# Mutational analysis of a minibinder against a RidA family protein

The target was a RidA family protein.

Target sequence: MIPPTYHAYPFDAAFSEAVILDGLIYLSGHIGDDDDGHLAQGFDAEVHQMMANVAASLARFDRPLTALVSVKIILTNMNMRERFETLFATYFDGSPLPACTIFGAAALALEAAVEIECIAKL

Starting minibinder sequence: MSEEQRERREYKFRALLKAAIIAMDKTLDDVAAVAFRVEDGLLEITAIFKDGSSQSFIQPGDEEYARFAAEFYRREIAR

Modelled complex:
């Protein structure tokens, strides 16, 4: 059994960017914040920025978005579920979609409208 | 812009460009050009490969951010 490896962010953070165990990459949650720590304006922009942030994290491990095997989607407004699903599918056009759970929360960091928790195959 | 902010922008741009390259099963040597287009508050970054294929990522961004990323690409990454 190979022990987990813990991969820190390139800046100070209270948690790991990723933990690798048994050929899986467990990523910390992502929201649609930009490089300056500001939330993208509008639901669609948040989704695009959030997915760009996930892709950037996976690239550290030489893995594409199609390496995602499981995602949890956290929305602060469940009326946006169908819009989210439409946007999300565009990132996997022609490839299998990951397992997915979508649920509601009262609030997210920076008053984000959406957050994603990802597990990917190494 | 602070030194810390500049370093964060550079780090994330490198990571995103790499994401586009590996999505197409390519390497940096396969890249012919990178295009930057801003429309309606969205920045589209397109890696164009020597074989004529391309891969884009879209994120929020403006012309100032696009100029920063383009200059950084030309100075530090382009071959």
């Amino acid at each position: 059994m190979i022990p987990p490896t813990y991969h820190a962010y390139p800046f100070d953070a209270a948690f790991s960017e990723a933990v690798i165990l048994d050929g899986l990459i467990y990523l910390s949650g992502h929201i649609g914040d930009d490089d300056d720590g500001h939330l993208a304006q509008g639901f669609d922009a948040e989704v695009h920025q959030m997915m760009a942030n996930v892709a950037a994290s996976l690239a550290r491990f030489d893995r594409p978005l199609t390496a995602l095997v499981s995602v949890k989607i956290i929305l602060t407004n469940m009326n946006m579920r169908e819009r989210f699903e439409t946007l999300f599918a565009t990132y996997f056009d022609g490839s299998p979609l990951p397992a997915c759970t979508i649920f509601g929360a009262a609030a997210l960091a920076l008053e984000a409208a959406v957050e994603i928790e990802c597990i990917a195959k190494l | 812009m602070s030194e810390e902010q500049r370093e964060r922008r550079e780090y994330k741009f490198r990571a995103l460009l790499k994401a586009a390259i590996i999505a197409m099963d390519k390497t940096l040597d396969d890249v012919a050009a990178v295009a930057f287009r801003v429309e309606d508050g969205l920045l589209e970054i397109t890696a164009i490969f020597k074989d004529g294929s391309s891969q884009s990522f879209i994120q929020p961004g403006d012309e100032e951010y696009a100029r920063f990323a383009a200059e950084f690409y030309r100075r530090e990454i382009a071959r």

All structures and outcomes described here were predicted computationally, and none was tested by experiment.

## Trial 1. Binder position 18

Carrying the mutation of lysine 18 to arginine, the modelled complex appeared less stable than that of the starting design, which remained the baseline. In the binder's first helix, Lys18 had rested against target Ala59, hydrogen-bonded to its backbone and formed a salt bridge with target Asp62. The variant could not be placed reliably on the target. Since arginine retains the charge, the site probably also depends on side-chain shape.

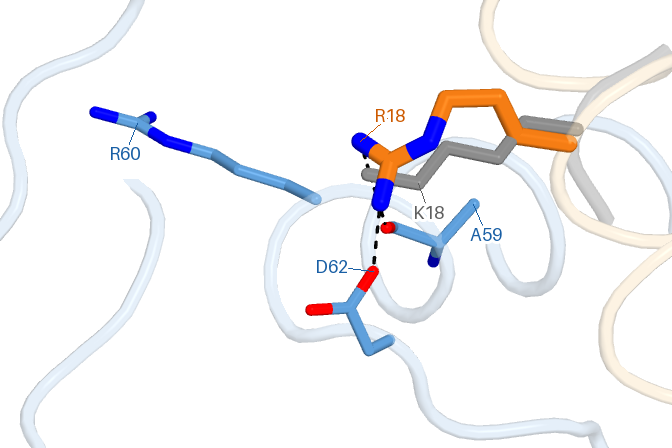
Binder lysine 18 (gray) to arginine (orange), with target Ala59, Arg60 and Asp62 in blue. Dashes in these pictures mark polar contacts in a single prediction; the text counts only contacts that most of the models share.

## Trial 2. Binder positions 22 and 65

In the variant combining isoleucine 22 to alanine with tyrosine 65 to arginine, the predicted interaction was weakened. Binder Ile22 had lain against target Ala59, Asp62, Arg63 and Pro64, while Tyr65, in the binder's second helix, had hydrogen-bonded to target Asp35. No dependable binding mode emerged. Alanine may have been too small to cover the first site, but either mutation could have been responsible.

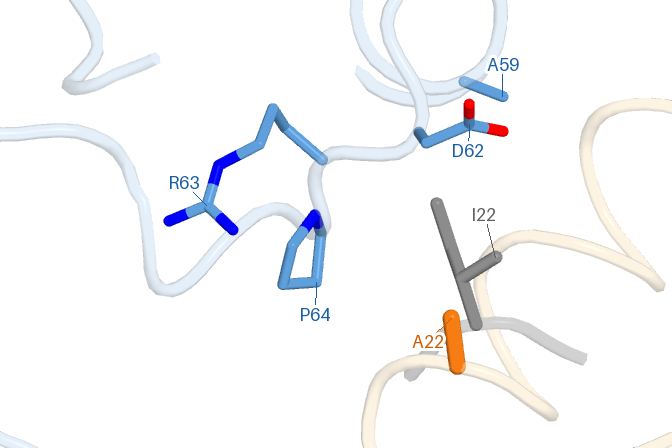
Binder isoleucine 22 to alanine, with target Ala59, Asp62, Arg63 and Pro64.

## Trial 3. Binder positions 11 and 15

With tyrosine 11 changed to phenylalanine and alanine 15 to isoleucine, the variant was predicted to bind less strongly than the baseline. These first-helix residues had touched target Pro10 and Ala56, respectively, and the contacts of their replacements were uncertain. Loss of the hydroxyl and crowding by a β-branched side chain were both plausible causes.

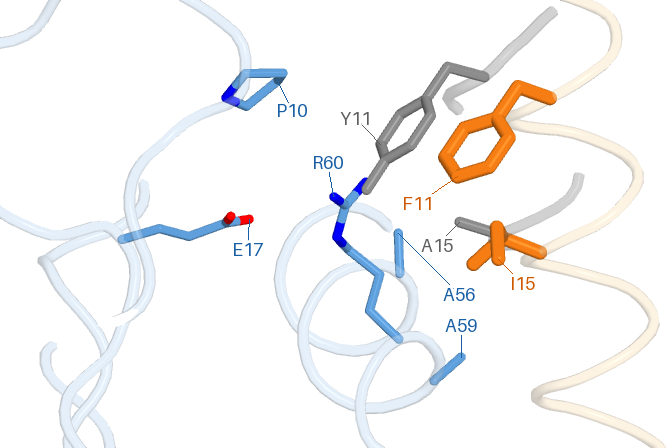
Binder alanine 15 to isoleucine and tyrosine 11 to phenylalanine, with target residues including Pro10 and Ala56.

## Trial 4. Binder position 15

With alanine 15 mutated to methionine, the computed complex appeared more stable, and this variant became the baseline. Like alanine, methionine contacted target Ala56, and its longer, flexible side chain may have fitted that helical surface more closely. Elsewhere, binder Tyr11 gained contact with target Phe11 and binder Ile58 with target His48, although binder Lys12 lost its packing and salt bridge with target Asp35.

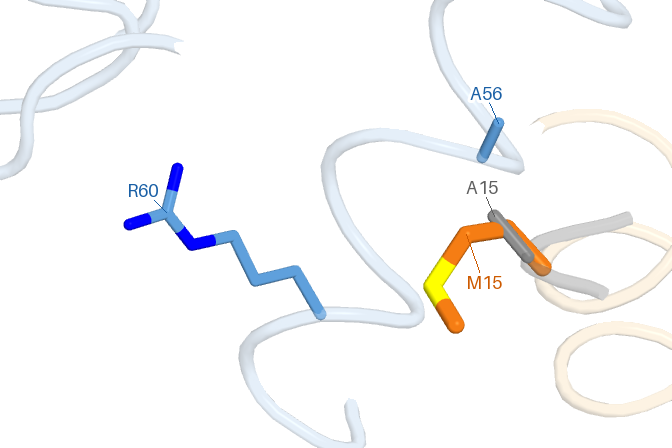
Binder alanine 15 to methionine, with target Ala56 and Arg60.

## Trial 5. Binder positions 15, 18 and 59

Mutating methionine 15 to alanine, lysine 18 to leucine and glutamine 59 to leucine weakened the predicted interaction. Binder Leu18 still touched target Ala59, but its nonpolar side chain made neither the hydrogen bond to that residue nor the salt bridge to target Asp62. Leu59, in the binder's third strand, only grazed the target, as glutamine had. The contacts gained in trial 4 also disappeared, so the reversion at position 15 probably shared the cost.

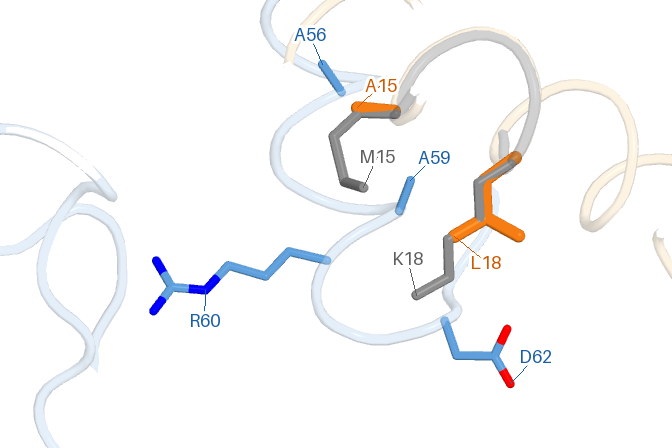
Binder lysine 18 to leucine and methionine 15 to alanine, with target Ala56, Ala59, Arg60 and Asp62.

## Trial 6. Binder positions 7, 9 and 22

The variant combining glutamate 7 to valine, arginine 9 to lysine and isoleucine 22 to arginine was predicted to bind far less strongly than the baseline. Binder Glu7 had been peripheral, whereas Arg9 had formed salt bridges with target Asp35 and Asp36. The new interface could not be modelled with confidence. Shortening residue 9 may have disturbed those bridges, and binder Arg22 would have brought a like charge near target Arg63.

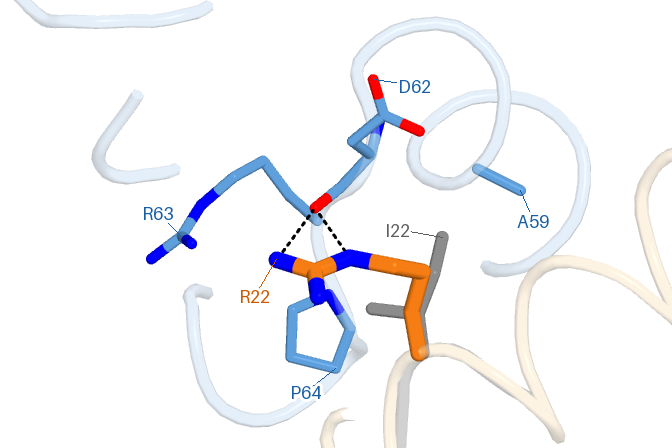
Binder isoleucine 22 to arginine, with target Ala59, Asp62, Arg63 and Pro64.

## Trial 7. Binder positions 8, 15 and 18

Carrying arginine 8 to methionine, methionine 15 to glutamate and lysine 18 to tyrosine, the modelled complex appeared much less stable than the baseline. Its geometry was uncertain. The mutations replaced the arginine that had lain against target Phe11, introduced a charge where methionine had met target Ala56, and removed the cationic partner of target Asp62. Any of these could have contributed.

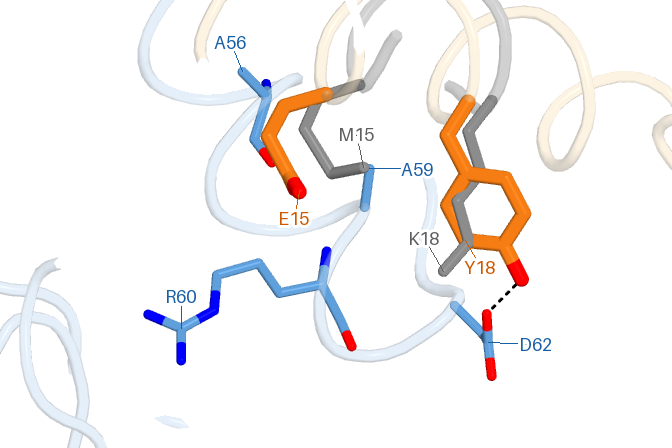
Binder methionine 15 to glutamate and lysine 18 to tyrosine, with target Ala56, Ala59, Arg60 and Asp62.

## Trial 8. Binder positions 15 and 18

In the variant pairing methionine 15 to alanine with lysine 18 to valine, the predicted interaction was greatly weakened. No reliable arrangement of the two chains was obtained. Valine cannot reproduce lysine's polar bonds to target Ala59 and Asp62 and is less favorable in a helix, which may have compounded the loss of methionine.

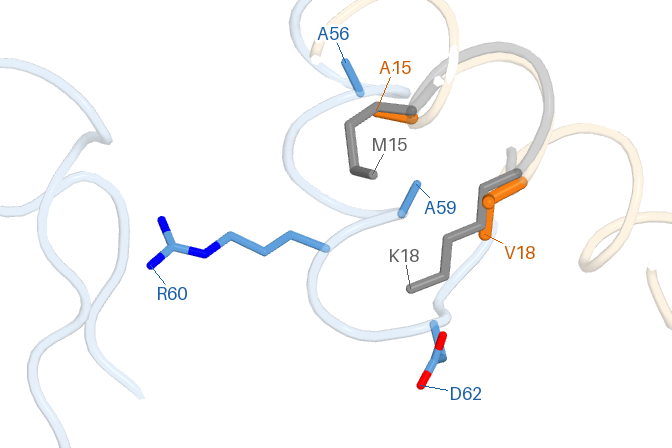
Binder lysine 18 to valine and methionine 15 to alanine, with target Ala56, Ala59, Arg60 and Asp62.

## Trial 9. Binder positions 8, 9 and 11

With arginine 8, arginine 9 and tyrosine 11 each mutated to leucine, the variant was expected to bind far less strongly than the baseline. The original residues had engaged two target loops, one at Pro10 and Phe11 and the other at Asp35 and Asp36. Although the variant's placement was unresolved, leucine offers neither a charge for the acidic loop nor a flat face for the rings of the other, which probably mattered.

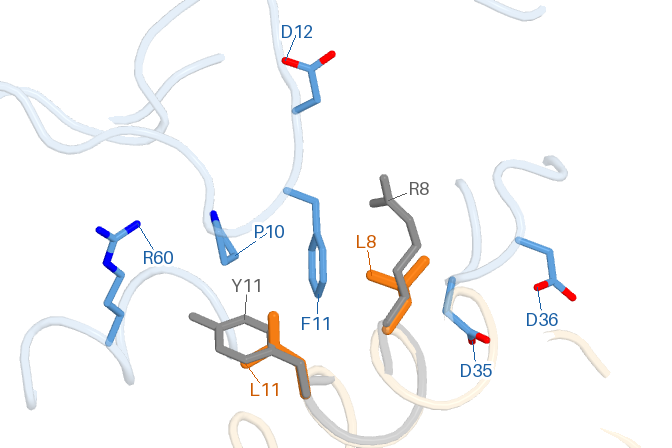
Binder arginine 8 to leucine and tyrosine 11 to leucine, superimposed on the baseline pose, with target residues including Pro10, Phe11, Asp35 and Asp36.

## Trial 10. Binder positions 5 and 60

Carrying glutamine 5 to arginine and proline 60 to lysine, the computed complex appeared far more stable, and both mutations entered the baseline. Binder Gln5 had scarcely reached target Asp36, whereas arginine packed against it and formed a salt bridge. In the binder's third strand, Pro60 had contacted target Ala40, Ala45 and Gln49. Lysine lay along target Asp34, Leu39 and Ala40, with a salt bridge to Asp34 and a backbone hydrogen bond to Gln49.

Both new side chains thus complemented the target's acidic loop, a likely source of the gain. Binder Glu7 and Leu42 also came to rest against target Phe11 and Ala45, respectively.

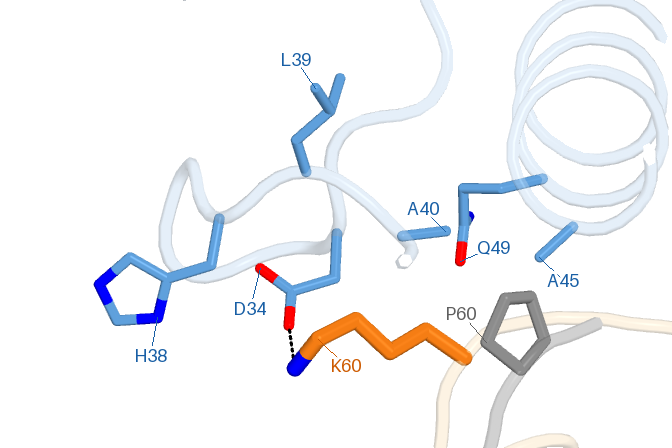
Binder proline 60 to lysine, with target residues including Asp34, Leu39, Ala40 and Gln49.

## Trial 11. Binder positions 15 and 42

Mutating methionine 15 to valine and leucine 42 to tryptophan sharply weakened the predicted interaction. Binder Met15 had contacted target Ala56 and Arg60, and Leu42, in the binder's second strand, had touched target Ala45. The new contacts could not be assigned. Valine is β-branched, like the isoleucine of trial 3, and may have fitted poorly, but the bulk of tryptophan was an equally possible cause.

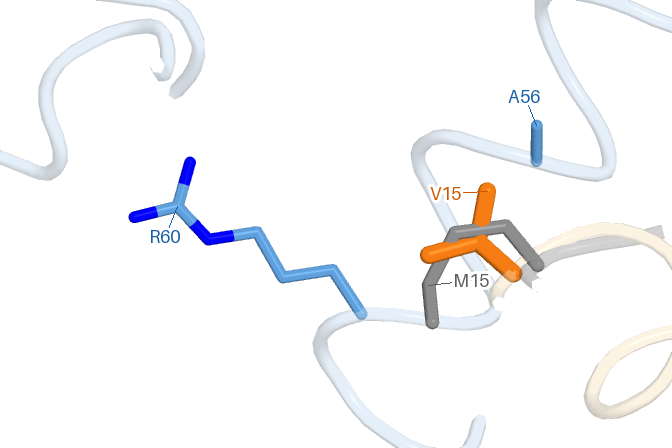
Binder methionine 15 to valine, with target Ala56 and Arg60.

## Trial 12. Binder positions 15 and 60

The variant reverting methionine 15 to alanine and lysine 60 to proline was predicted to bind much less strongly than the baseline. Binder Ala15 reached target Ala56 but not Arg60. Binder Pro60 settled against target Ala45, His48 and Gln49, and the salt bridge to target Asp34 was lost. The binder's retained Arg5 was evidently insufficient to compensate.

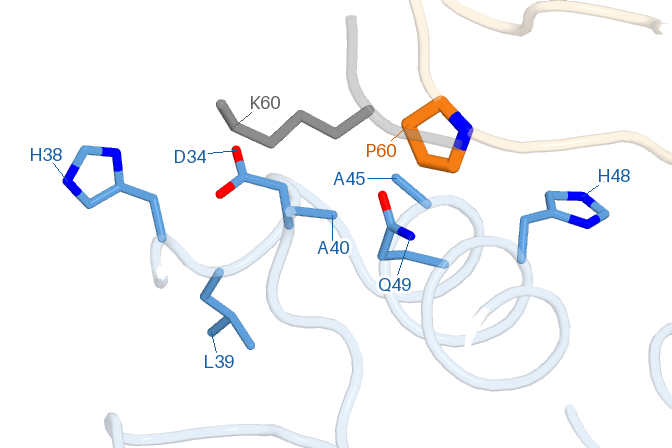
Binder lysine 60 to proline, with target residues including Asp34, Ala45, His48 and Gln49.

## Trial 13. Binder positions 5 and 13

Carrying arginine 5 to glutamine and phenylalanine 13 to tryptophan, the modelled complex appeared about as stable as the baseline, which was retained. Glutamine gave up the salt bridge to target Asp36, and neither aromatic residue at position 13 made persistent contact with the target. This suggested that binder Lys60 had supplied most of the gain in trial 10, unless tryptophan masked a loss here.

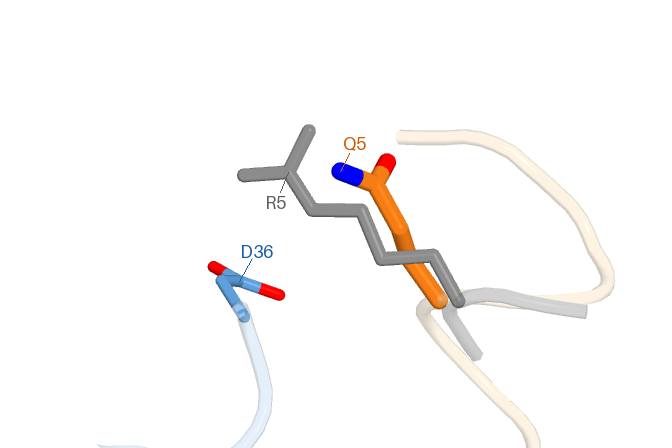
Binder arginine 5 to glutamine, with target Asp36.

## Trial 14. Binder positions 13, 22 and 36

In the variant combining phenylalanine 13 to tryptophan, isoleucine 22 to leucine and phenylalanine 36 to leucine, the predicted interaction was strengthened, and all three mutations were carried forward. Binder Leu22 touched the same target residues as isoleucine, while position 13 and first-strand position 36 remained without lasting target contacts. Binder Lys18 gained packing against target Asp62, and binder Glu7 lost its packing against target Phe11. These small shifts did not clearly explain the improvement.

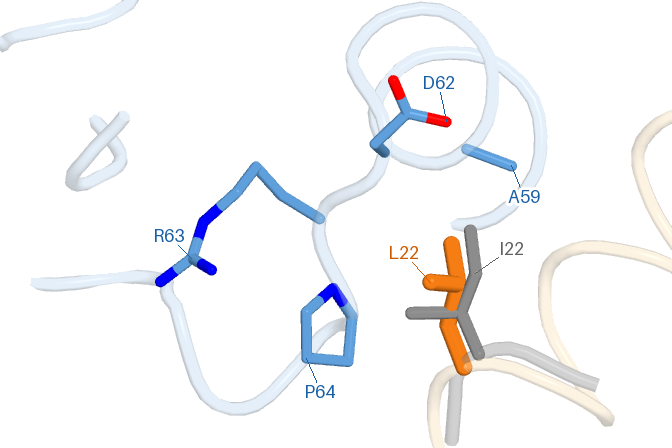
Binder isoleucine 22 to leucine, with target Ala59, Asp62, Arg63 and Pro64.

## Trial 15. Binder positions 57 and 60

With phenylalanine 57 mutated to isoleucine and lysine 60 to proline, the variant was predicted to bind less strongly than the baseline. Phe57, in the binder's third strand, had rested on target Ala55, a contact the smaller isoleucine did not maintain. Proline again forfeited the salt bridge to target Asp34, and binder Leu42 lost contact with target Ala45. The costs of the two mutations could not be separated.

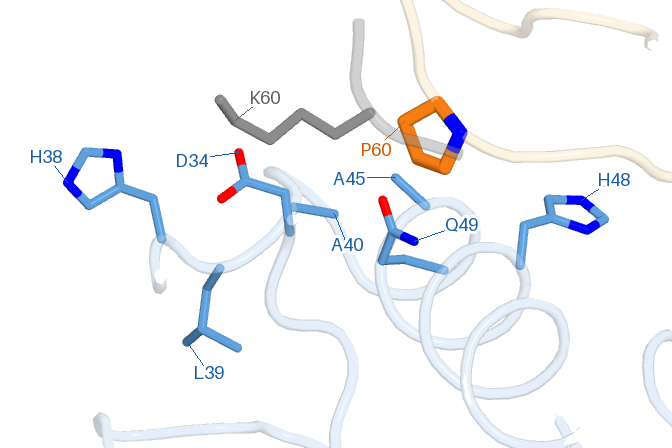
Binder lysine 60 to proline, with target residues including Asp34, Leu39, Ala45 and Gln49.

## Trial 16. Binder position 19

With alanine 19 mutated to methionine, the computed complex appeared far less stable than the baseline. Ala19, in the binder's first helix, had sat against target Ala55, and the variant yielded no trustworthy docking geometry. The two helices probably approached too closely here to admit a long side chain, although the same substitution had been favorable one turn earlier.

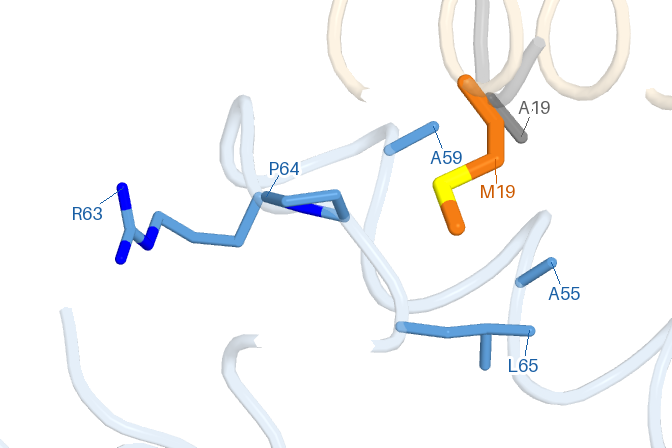
Binder alanine 19 to methionine, with target Ala55, Ala59, Arg63, Pro64 and Leu65.

## Trial 17. Binder position 65

In the tyrosine 65 to leucine variant, the predicted interaction was weakened. Binder Tyr65 had both packed against target Asp35 and hydrogen-bonded to it, whereas leucine, shorter and lacking a hydroxyl, made no consistent target contact. Binder Lys12 regained its salt bridge to that aspartate, apparently without offsetting the loss.

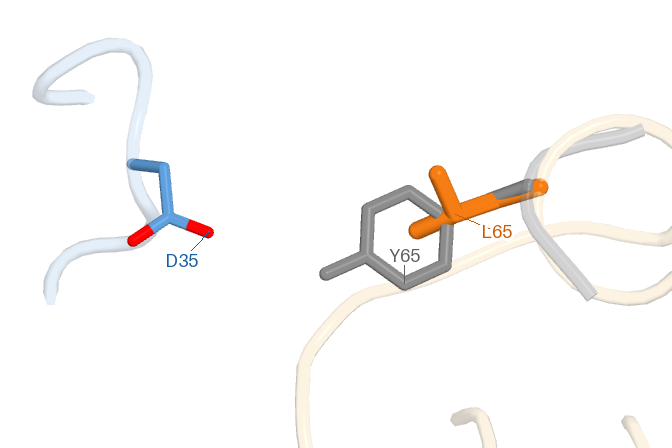
Binder tyrosine 65 to leucine, with target Asp35.

## The final design and the preferences of the target

The variant from trial 14 was the best overall, with a confidently modelled interface and far better predicted binding than the starting design. It differed from the start by Arg5, Trp13, Met15, Leu22, Leu36 and Lys60.

Final minibinder sequence: MSEERRERREYKWRMLLKAAILAMDKTLDDVAAVALRVEDGLLEITAIFKDGSSQSFIQKGDEEYARFAAEFYRREIAR

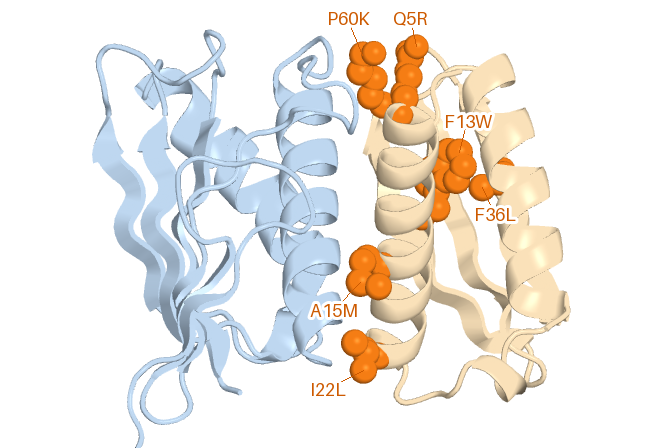
The final complex, with the target in pale blue, the binder in pale orange and side chains that differ from the start as orange spheres.

The predictions favored a binder that met the target's acidic loop, Asp34 to Asp36, with cations and a hydrogen-bond donor. Binder Lys60, Arg9 and Tyr65 filled these roles, while Arg5 seemed more dispensable. Along the target helix and the loop following it, the preferred binder residues were a flexible, nonpolar methionine at 15, lysine at 18, a small alanine at 19 and an aliphatic leucine or isoleucine at 22. The best designs also kept binder Arg8 and Tyr11 against target Phe11, and binder Phe57 against target Ala55, although these were varied only in combination with other mutations.

The single mutations argued against bulk at binder position 19, against even a conservative replacement of Lys18, and against exchanging Tyr65 for an aliphatic residue. Less directly, the predictions disfavored β-branched or acidic residues at 15, alanine or arginine at 22, and proline in place of lysine at 60.